A phenylalanine on a loop of the target, a DUF3081 domain-containing protein from Gammaproteobacteria, marks this binding site, which also takes in a second loop of aromatic and acidic residues and a partly charged helix. All structures and effects described here are predictions from a structural model, plausible but not verified by experiment.

Target sequence: MIDVVNIKTALNAFHVIREKGEKTSTGYVYKGITADTDFDGYTIYLKADYVTLTIYFHNKFDVDYANMKELTMFLEKLLSITKS

Starting minibinder, 94 residues: DRVIAALERELARVERGEFSPEMVASHNDDPDLAELMTVRLEERPGGYRLIVRRRDEDGEEEDFYAILDAPDLAELRLRFASFLRRVLADERAR

Here is the predicted structure of the unmutated complex.
């Protein structure tokens, strides 16, 4: 499960979302994914309706998801975003 | 430990107000700091962006990690100091 999350892909998607996304009160939104951070950028969040990926310094992360289908779709979306 | 000491020195510099484009550039010249991350400052319309790239555990490629946006260098300094405090706490716990 955890080994399916590619942190490098997620961080690249985060960058793309922050560059191309629409700014909202809760972060930047691009192609249905929200990229958000805390005050100092140490913790970053990538959010969809049923998945939240939280990334800390040193490649530590947590993922919260409703089911494997939603997680898989989320990860595929992140990869797609990095190719745009 | 050399990395912890380097982080402590960098944080102290930032907290003293030694925060400028030159200081940001000098961060990457410290091999103990660069082992964890490198930083790049972008001047943008309406403010500044500090981009933090983390060195992966294999040492092969720097990845993006954090983007700190602020309307001016004074605010960016506060955000970077906060960021460094959390990185330092993480290193001390390892």
């Amino acid at each position: 499960m955890i080994d399916v999350v590619n942190i490098k892909t997620a961080l690249n998607a985060f960058h793309v979302i922050r560059e191309k996304g629409e700014k909202t009160s809760t972060g930047y939104v691009y192609k249905g994914i929200t990229a958000d951070t805390d005050f100092d950028g140490y913790t970053i969040y990538l959010k969809a309706d049923y998945v939240t990926l939280t990334i800390y310094f040193h490649n530590k992360f947590d993922v919260d998801y409703a089911n494997m289908k939603e997680l898989t779709m989320f990860l595929e979306k992140l990869l797609s975003i990095t190719k745009s | 430990d050399r990395v912890i000491a380097a982080l402590e020195r960098e944080l102290a510099r930032v907290e003293r107000g030694e925060f400028s484009p030159e200081m940001v550039a000098s961060h990457n010249d410290d091999p103990d700091l660069a082992e964890l991350m490198t930083v790049r400052l972008e001047e943008r319309p309406g403010g500044y962006r500090l981009i933090v790239r983390r060195r992966d555990e294999d040492g092969e490629e720097e990845d993006f990690y954090a983007i700190l946006d602020a309307p001016d260098l004074a605010e960016l300094r506060l955000r970077f100091a906060s960021f460094l405090r959390r990185v330092l706490a993480d290193e001390r716990a390892r």

That phenylalanine is Phe57. At the start, binder residues Leu36, Met37, Arg54, Tyr65, Phe83 and Val87 surround it. The binder's fourth helix lies along the target loop from Asp38 to Tyr42, while its second and third strands meet the target helix carrying His15, Arg18 and Glu19. Each step mutates the parent, meaning the best design so far, and is compared with it.

Step 1, I67A with D90Q, is computed to be favorable and becomes the parent. In strand 3, Ala67 only grazes target Arg18, where isoleucine rested. In helix 4, Gln90 lies against target His58, giving up aspartate's hydrogen bond to it and salt bridge to Lys60. Elsewhere, binder Arg44 pairs with target Glu19 and binder Arg54 bonds to the Phe57 backbone, which may outweigh the losses.

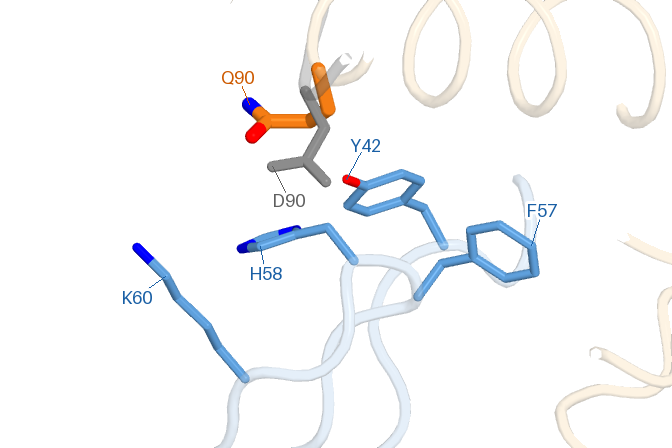
D90Q beside target Phe57, His58 and Lys60, with the old side chain gray, the new one orange and target residues blue. Throughout, dashed lines are the polar contacts of just the one model drawn; some don't hold up in repeat predictions, and the text doesn't count them.

Step 2 makes L36F and V52R, and predicted affinity is much lower. Phe36 in helix 3 makes fuller contact with target Phe57, while position 52 in strand 2 leaves that ring to bond with the backbone of target Asp40. Placing a charge beside the aromatic cluster may cost more than these contacts return.

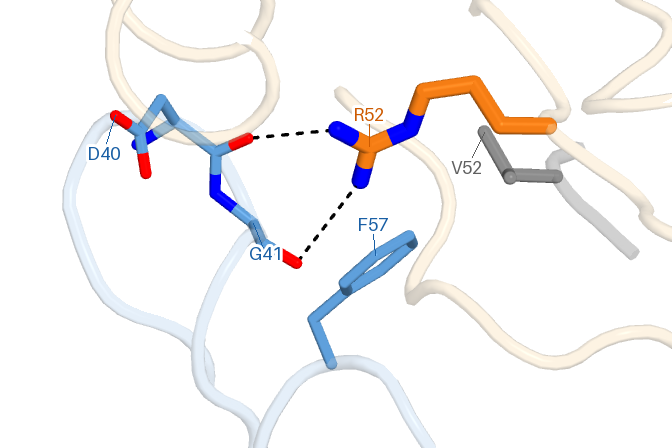
V52R with target Asp40, Gly41 and Phe57.

Step 3 brings G47F and L68V, with a positive predicted effect, and both are carried forward. Phe47 in strand 2 brushes target Tyr28, where glycine had no lasting contact. Val68 meets target Asp40 as leucine did. The contacts explain little, though both new residues generally suit a strand better than the old ones.

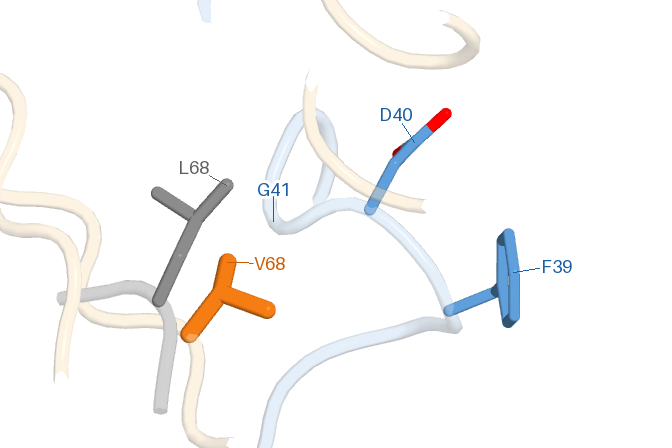
L68V with target Phe39, Asp40 and Gly41.

In step 4, F64I with A67L is computed to be strongly unfavorable. Binder Phe64 in strand 3, initially against target His15, occupies in this parent a hydrophobic patch of target Leu11, Ile44, Ile55, Tyr56 and Phe57. Isoleucine only skims Leu11. Leu67 adds packing against target Phe14, apparently too little to make up for the missing ring.

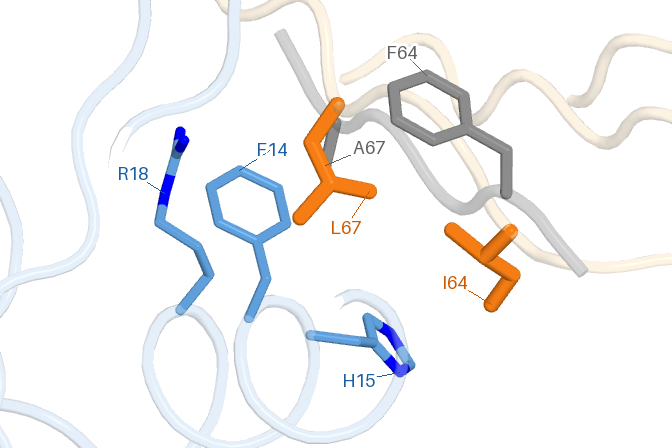
F64I and A67L with target Phe14, His15 and Arg18, the old binder superimposed on the new pose.

Step 5 pairs F47L with R49A, and the predicted effect is strongly negative. Binder Arg49 in strand 2 forms a salt bridge with target Glu19 and a hydrogen bond with Tyr28. Alanine makes neither, and the bridge from binder Arg44 also disappears. Leu47 merely trades a light touch on target Tyr28 for one on Lys23, so the polar losses seem the likelier cause.

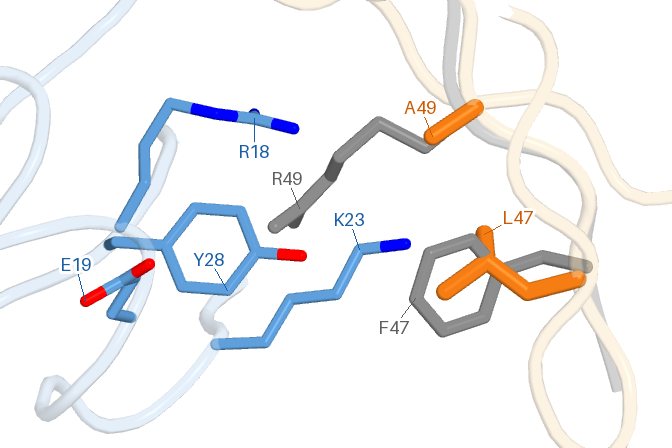
R49A and F47L with target Arg18, Glu19, Lys23 and Tyr28.

For step 6, R54L and F64Y, predicted affinity is far lower. Leu54 in strand 2 stays against target Phe57 but cannot make arginine's hydrogen bonds to that residue's backbone and to Asn59. Tyr64 keeps only a glancing contact with target Leu11, perhaps because the hydrophobic patch accommodates a hydroxyl poorly.

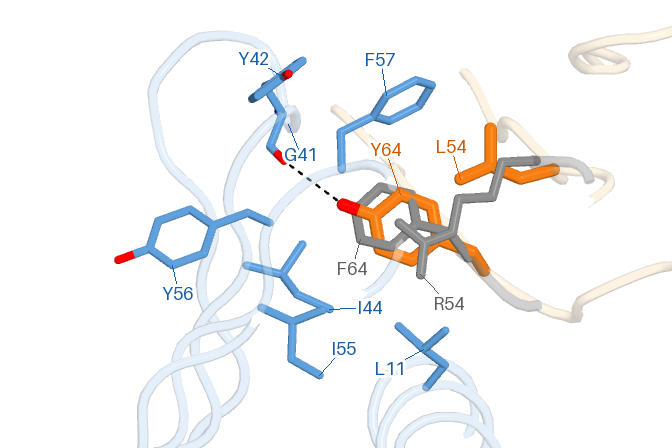
F64Y and R54L with target Leu11, Tyr42, Ile44, Ile55, Tyr56 and Phe57.

Step 7, R44G with E62N, is computed to be unfavorable. Glycine removes the salt bridge from strand 1 to target Glu19 and may loosen the strand as well. Binder position 62, in a loop, has no persistent target contact before or after, which makes the arginine the more plausible loss.

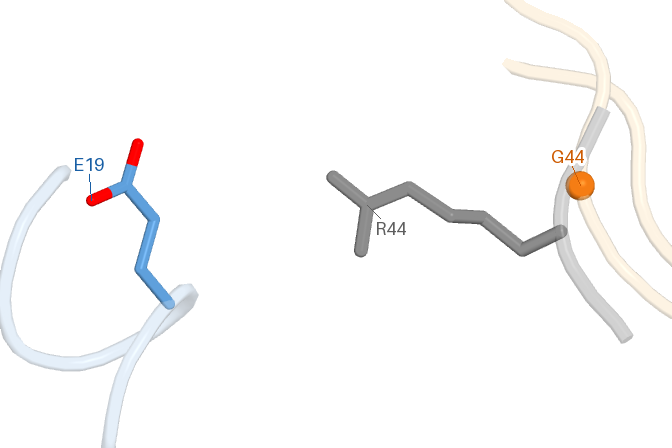
R44G with target Glu19.

Step 8 introduces Y65P and R79E, with a large negative predicted effect. In the parent, Tyr65 hydrogen-bonds to target His15 and Arg79 in helix 4 lies on target Phe39. The variant cannot be placed reliably on the target. Proline probably disrupts strand 3, and glutamate may be repelled by the target's acidic loop.

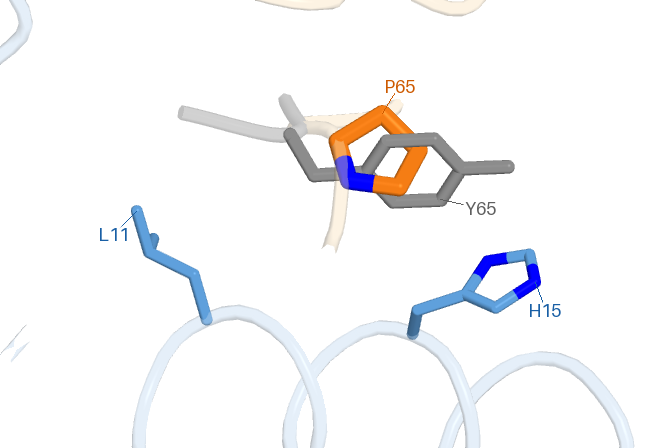
Y65P with target Leu11 and His15, the variant overlaid on the parent's pose.

With E61Q and D63T in step 9, predicted affinity is higher, and this design becomes the parent. Gln61, in a loop, gives up a salt bridge to target Lys8. Thr63 in strand 3 hydrogen-bonds to target Asn59, where aspartate only brushed Lys8 and Leu11. Binder Arg54 releases Asn59, and binder Leu36 settles against Phe57. Threonine's new bond and its preference for strands may both help.

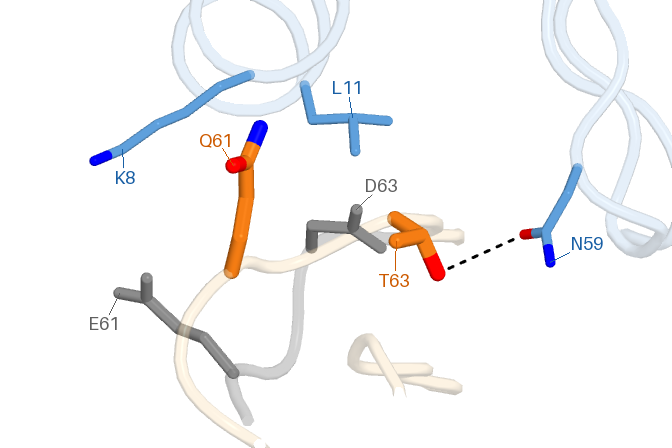
D63T and E61Q with target Lys8, Leu11 and Asn59.

Step 10, F64M with S82D, is computed to be highly unfavorable. The parent's Phe64 now contacts target Tyr42, Ile44, Ile55, Tyr56 and Phe57, and its Ser82 in helix 4 hydrogen-bonds to target Asp40. No dependable arrangement emerges for the variant. Aspartate would put like charges together, and flexible methionine may fill the patch less well than a ring.

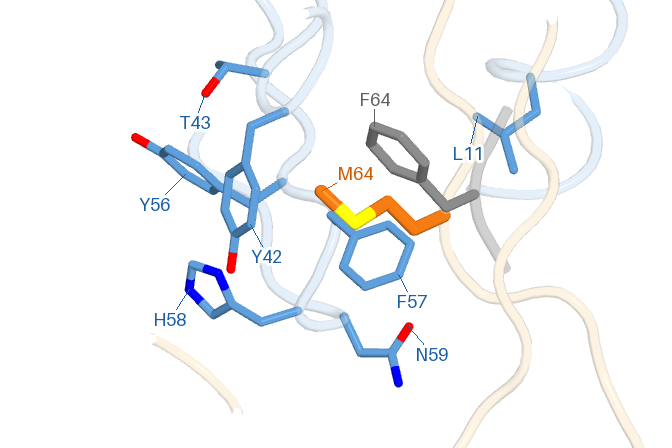
F64M with target Leu11, Tyr42, Tyr56 and Phe57, the variant overlaid on the parent's pose.

Step 11 makes R54Y and T63D, and predicted affinity is much lower. Tyr54 lies against target Leu11 and Phe57 without arginine's bond to the backbone, and Asp63 meets target Lys8 instead of Asn59. Binder Phe64 also loses target Ile44 and Ile55, suggesting that the disturbance spreads into the hydrophobic patch.

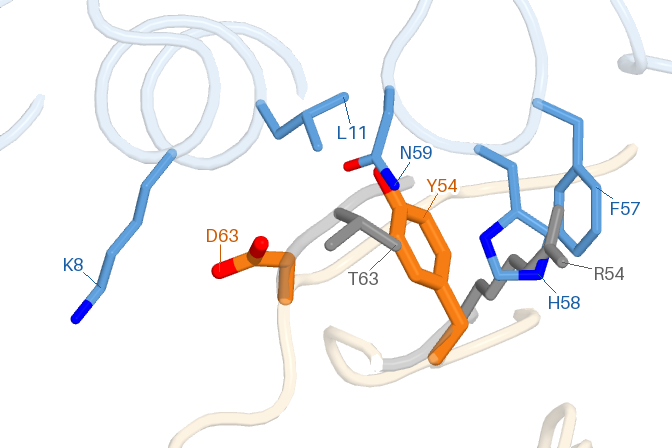
R54Y and T63D with target Lys8, Leu11, Phe57 and Asn59.

In step 12, F64R and F83L have a strongly negative predicted effect. Arg64 leaves the hydrophobic patch to bond with target Asn59. In helix 4, Leu83 retains target Asp40 and Tyr42 but loses Gly41 and Phe57. The binder shifts on the target, as might be expected when two rings that meet Phe57 go at once.

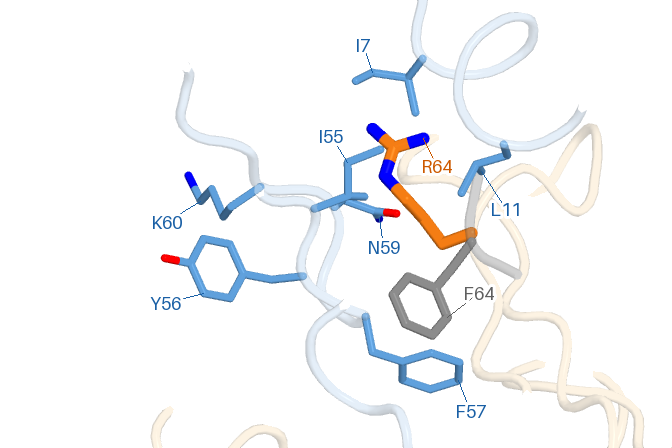
F64R with target Leu11, Ile55, Tyr56, Phe57 and Asn59.

Step 13 combines F64A and S82Y, and predicted affinity is lower. Of the target's hydrophobic patch, Ala64 reaches only Phe57. Tyr82 stays against target Phe39 and Asp40 but lacks serine's hydrogen bond. New packing between binder Leu78 and Phe39 may cushion these losses.

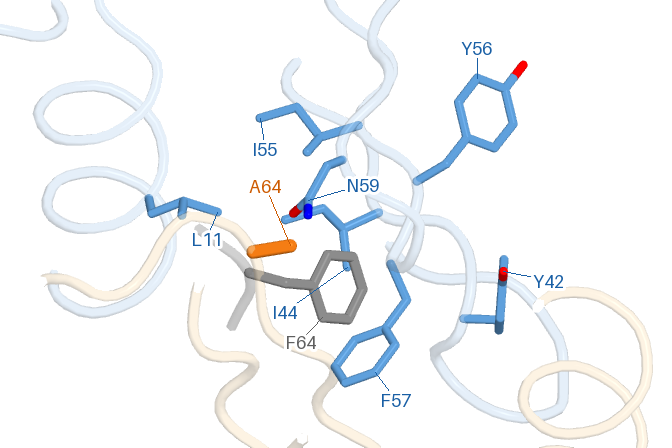
F64A with target Tyr42, Ile44, Ile55, Tyr56 and Phe57.

Step 14, V68I with E75A, is computed to be very unfavorable. Ile68 presses on target Asp40, where valine sits lightly in this parent, and Ala75 in helix 4 loses a faint contact with target Phe39. Binder Thr63, Ala66 and Asp69 lose their respective contacts with target Asn59, Gly41 and Tyr28. Extra bulk may displace strand 3, but the local changes hardly explain so large an effect.

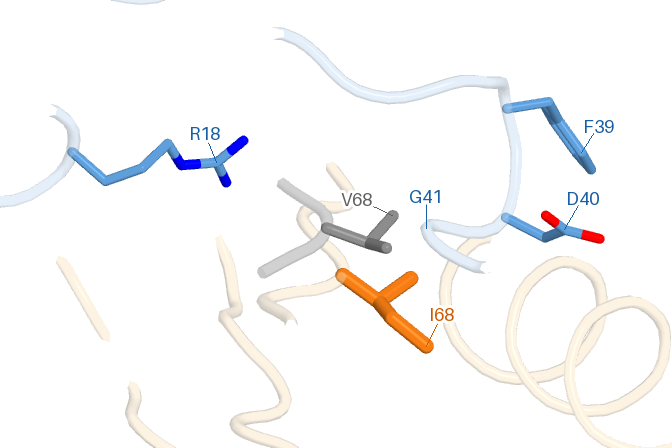
V68I with target Arg18, Phe39, Asp40 and Gly41.

For step 15, R54K and R79W, the predicted effect is sharply negative. Both parent arginines bond to the target backbone, Arg54 at Phe57 and Arg79 at Phe39. The variant's placement is too uncertain to read contacts from. Lysine keeps the charge but may lack the reach, while tryptophan may crowd the target loop.

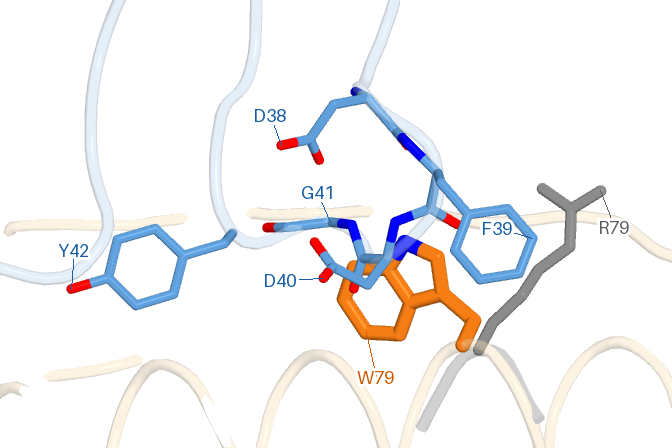
R79W with target Asp38, Phe39, Asp40 and Tyr42, the variant overlaid on the parent's pose.

Step 16 pairs F64I with R86M, and predicted affinity is far lower. Binder Arg86 in helix 4 forms salt bridges with target Asp38 and Asp40, which neutral methionine cannot replace, and isoleucine again removes the ring from the hydrophobic patch. The model finds no convincing complex, and either loss could be responsible.

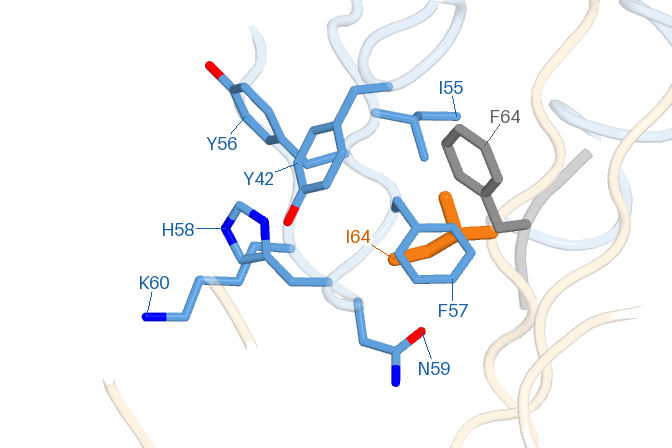
F64I with target Tyr42, Ile55, Tyr56 and Phe57, the variant overlaid on the parent's pose.

In step 17, R54T with S82K is computed to be strongly unfavorable. Lys82 replaces serine's hydrogen bond to target Asp40 with a salt bridge. Thr54 still touches target Phe57 but does not bond to its backbone, and the hydrogen bonds from binder Thr63 and Arg79 vanish too. The added charge pair appears a poor exchange for this network.

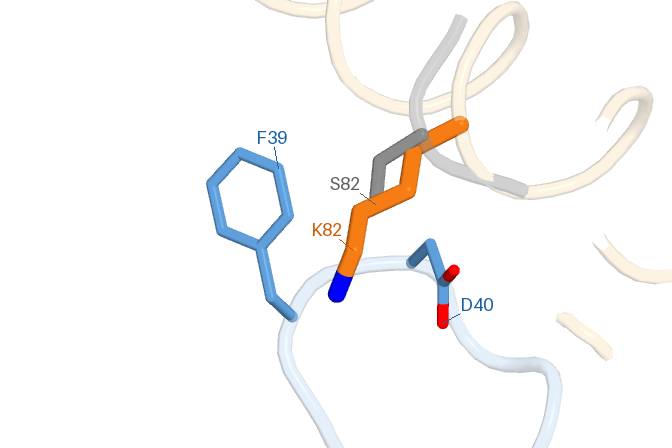
S82K with target Phe39 and Asp40.

Step 18 makes Y65F and S82A, with a negative predicted effect. Each mutation removes a hydroxyl. Ala82 remains against target Phe39 and Asp40 without the hydrogen bond. Binder position 65 moves from target Phe14 and His15 to Leu11, Tyr42, Ile44, Tyr56 and Phe57, and binder Thr63 loses its bond to Asn59, suggesting that strand 3 rearranges.

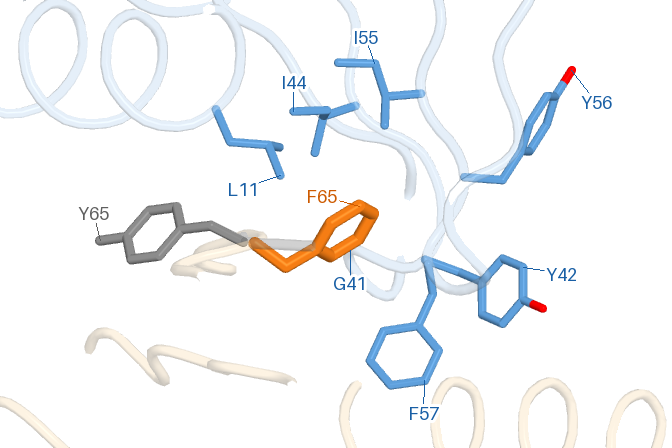
Y65F with target Leu11, Tyr42, Ile44, Tyr56 and Phe57.

The best design overall comes from step 9 and carries G47F, E61Q, D63T, I67A, L68V and D90Q. Its predicted affinity is much higher than that of the start, and its interface is modelled with confidence.

Final sequence: DRVIAALERELARVERGEFSPEMVASHNDDPDLAELMTVRLEERPGFYRLIVRRRDEDGEQETFYAAVDAPDLAELRLRFASFLRRVLAQERAR

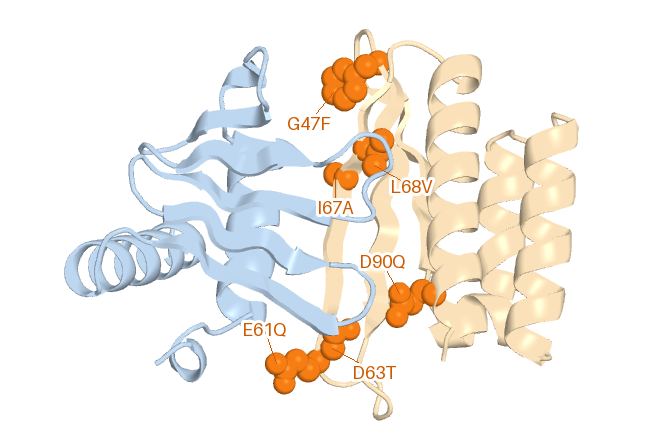
The final complex, with the target pale blue, the binder pale orange and side chains that differ from the start as orange spheres.

Because the mutations come in pairs, the role of any one position is an inference. The predictions favor a hydrophobic enclosure around target Phe57 and Tyr42, built on binder Phe64 and Phe83 with support from Leu36, Met37, Val52 and Val87. Every pair that replaces Phe64, even with tyrosine, has lower predicted affinity.

Around this core, they favor binder arginines at 54 and 79 to reach the target backbone, at 86 to pair with target Asp38 and Asp40, and at 44 and 49 to pair with target Glu19. Small hydroxyl side chains suit two places, binder Thr63 facing target Asn59 and binder Ser82 facing target Asp40, while compact residues suit binder positions 67 and 68. The predictions argue against charges at binder positions 52 and 64, acidic residues facing the target's acidic loop, proline in strand 3, and trading the arginines' hydrogen bonds for packing alone.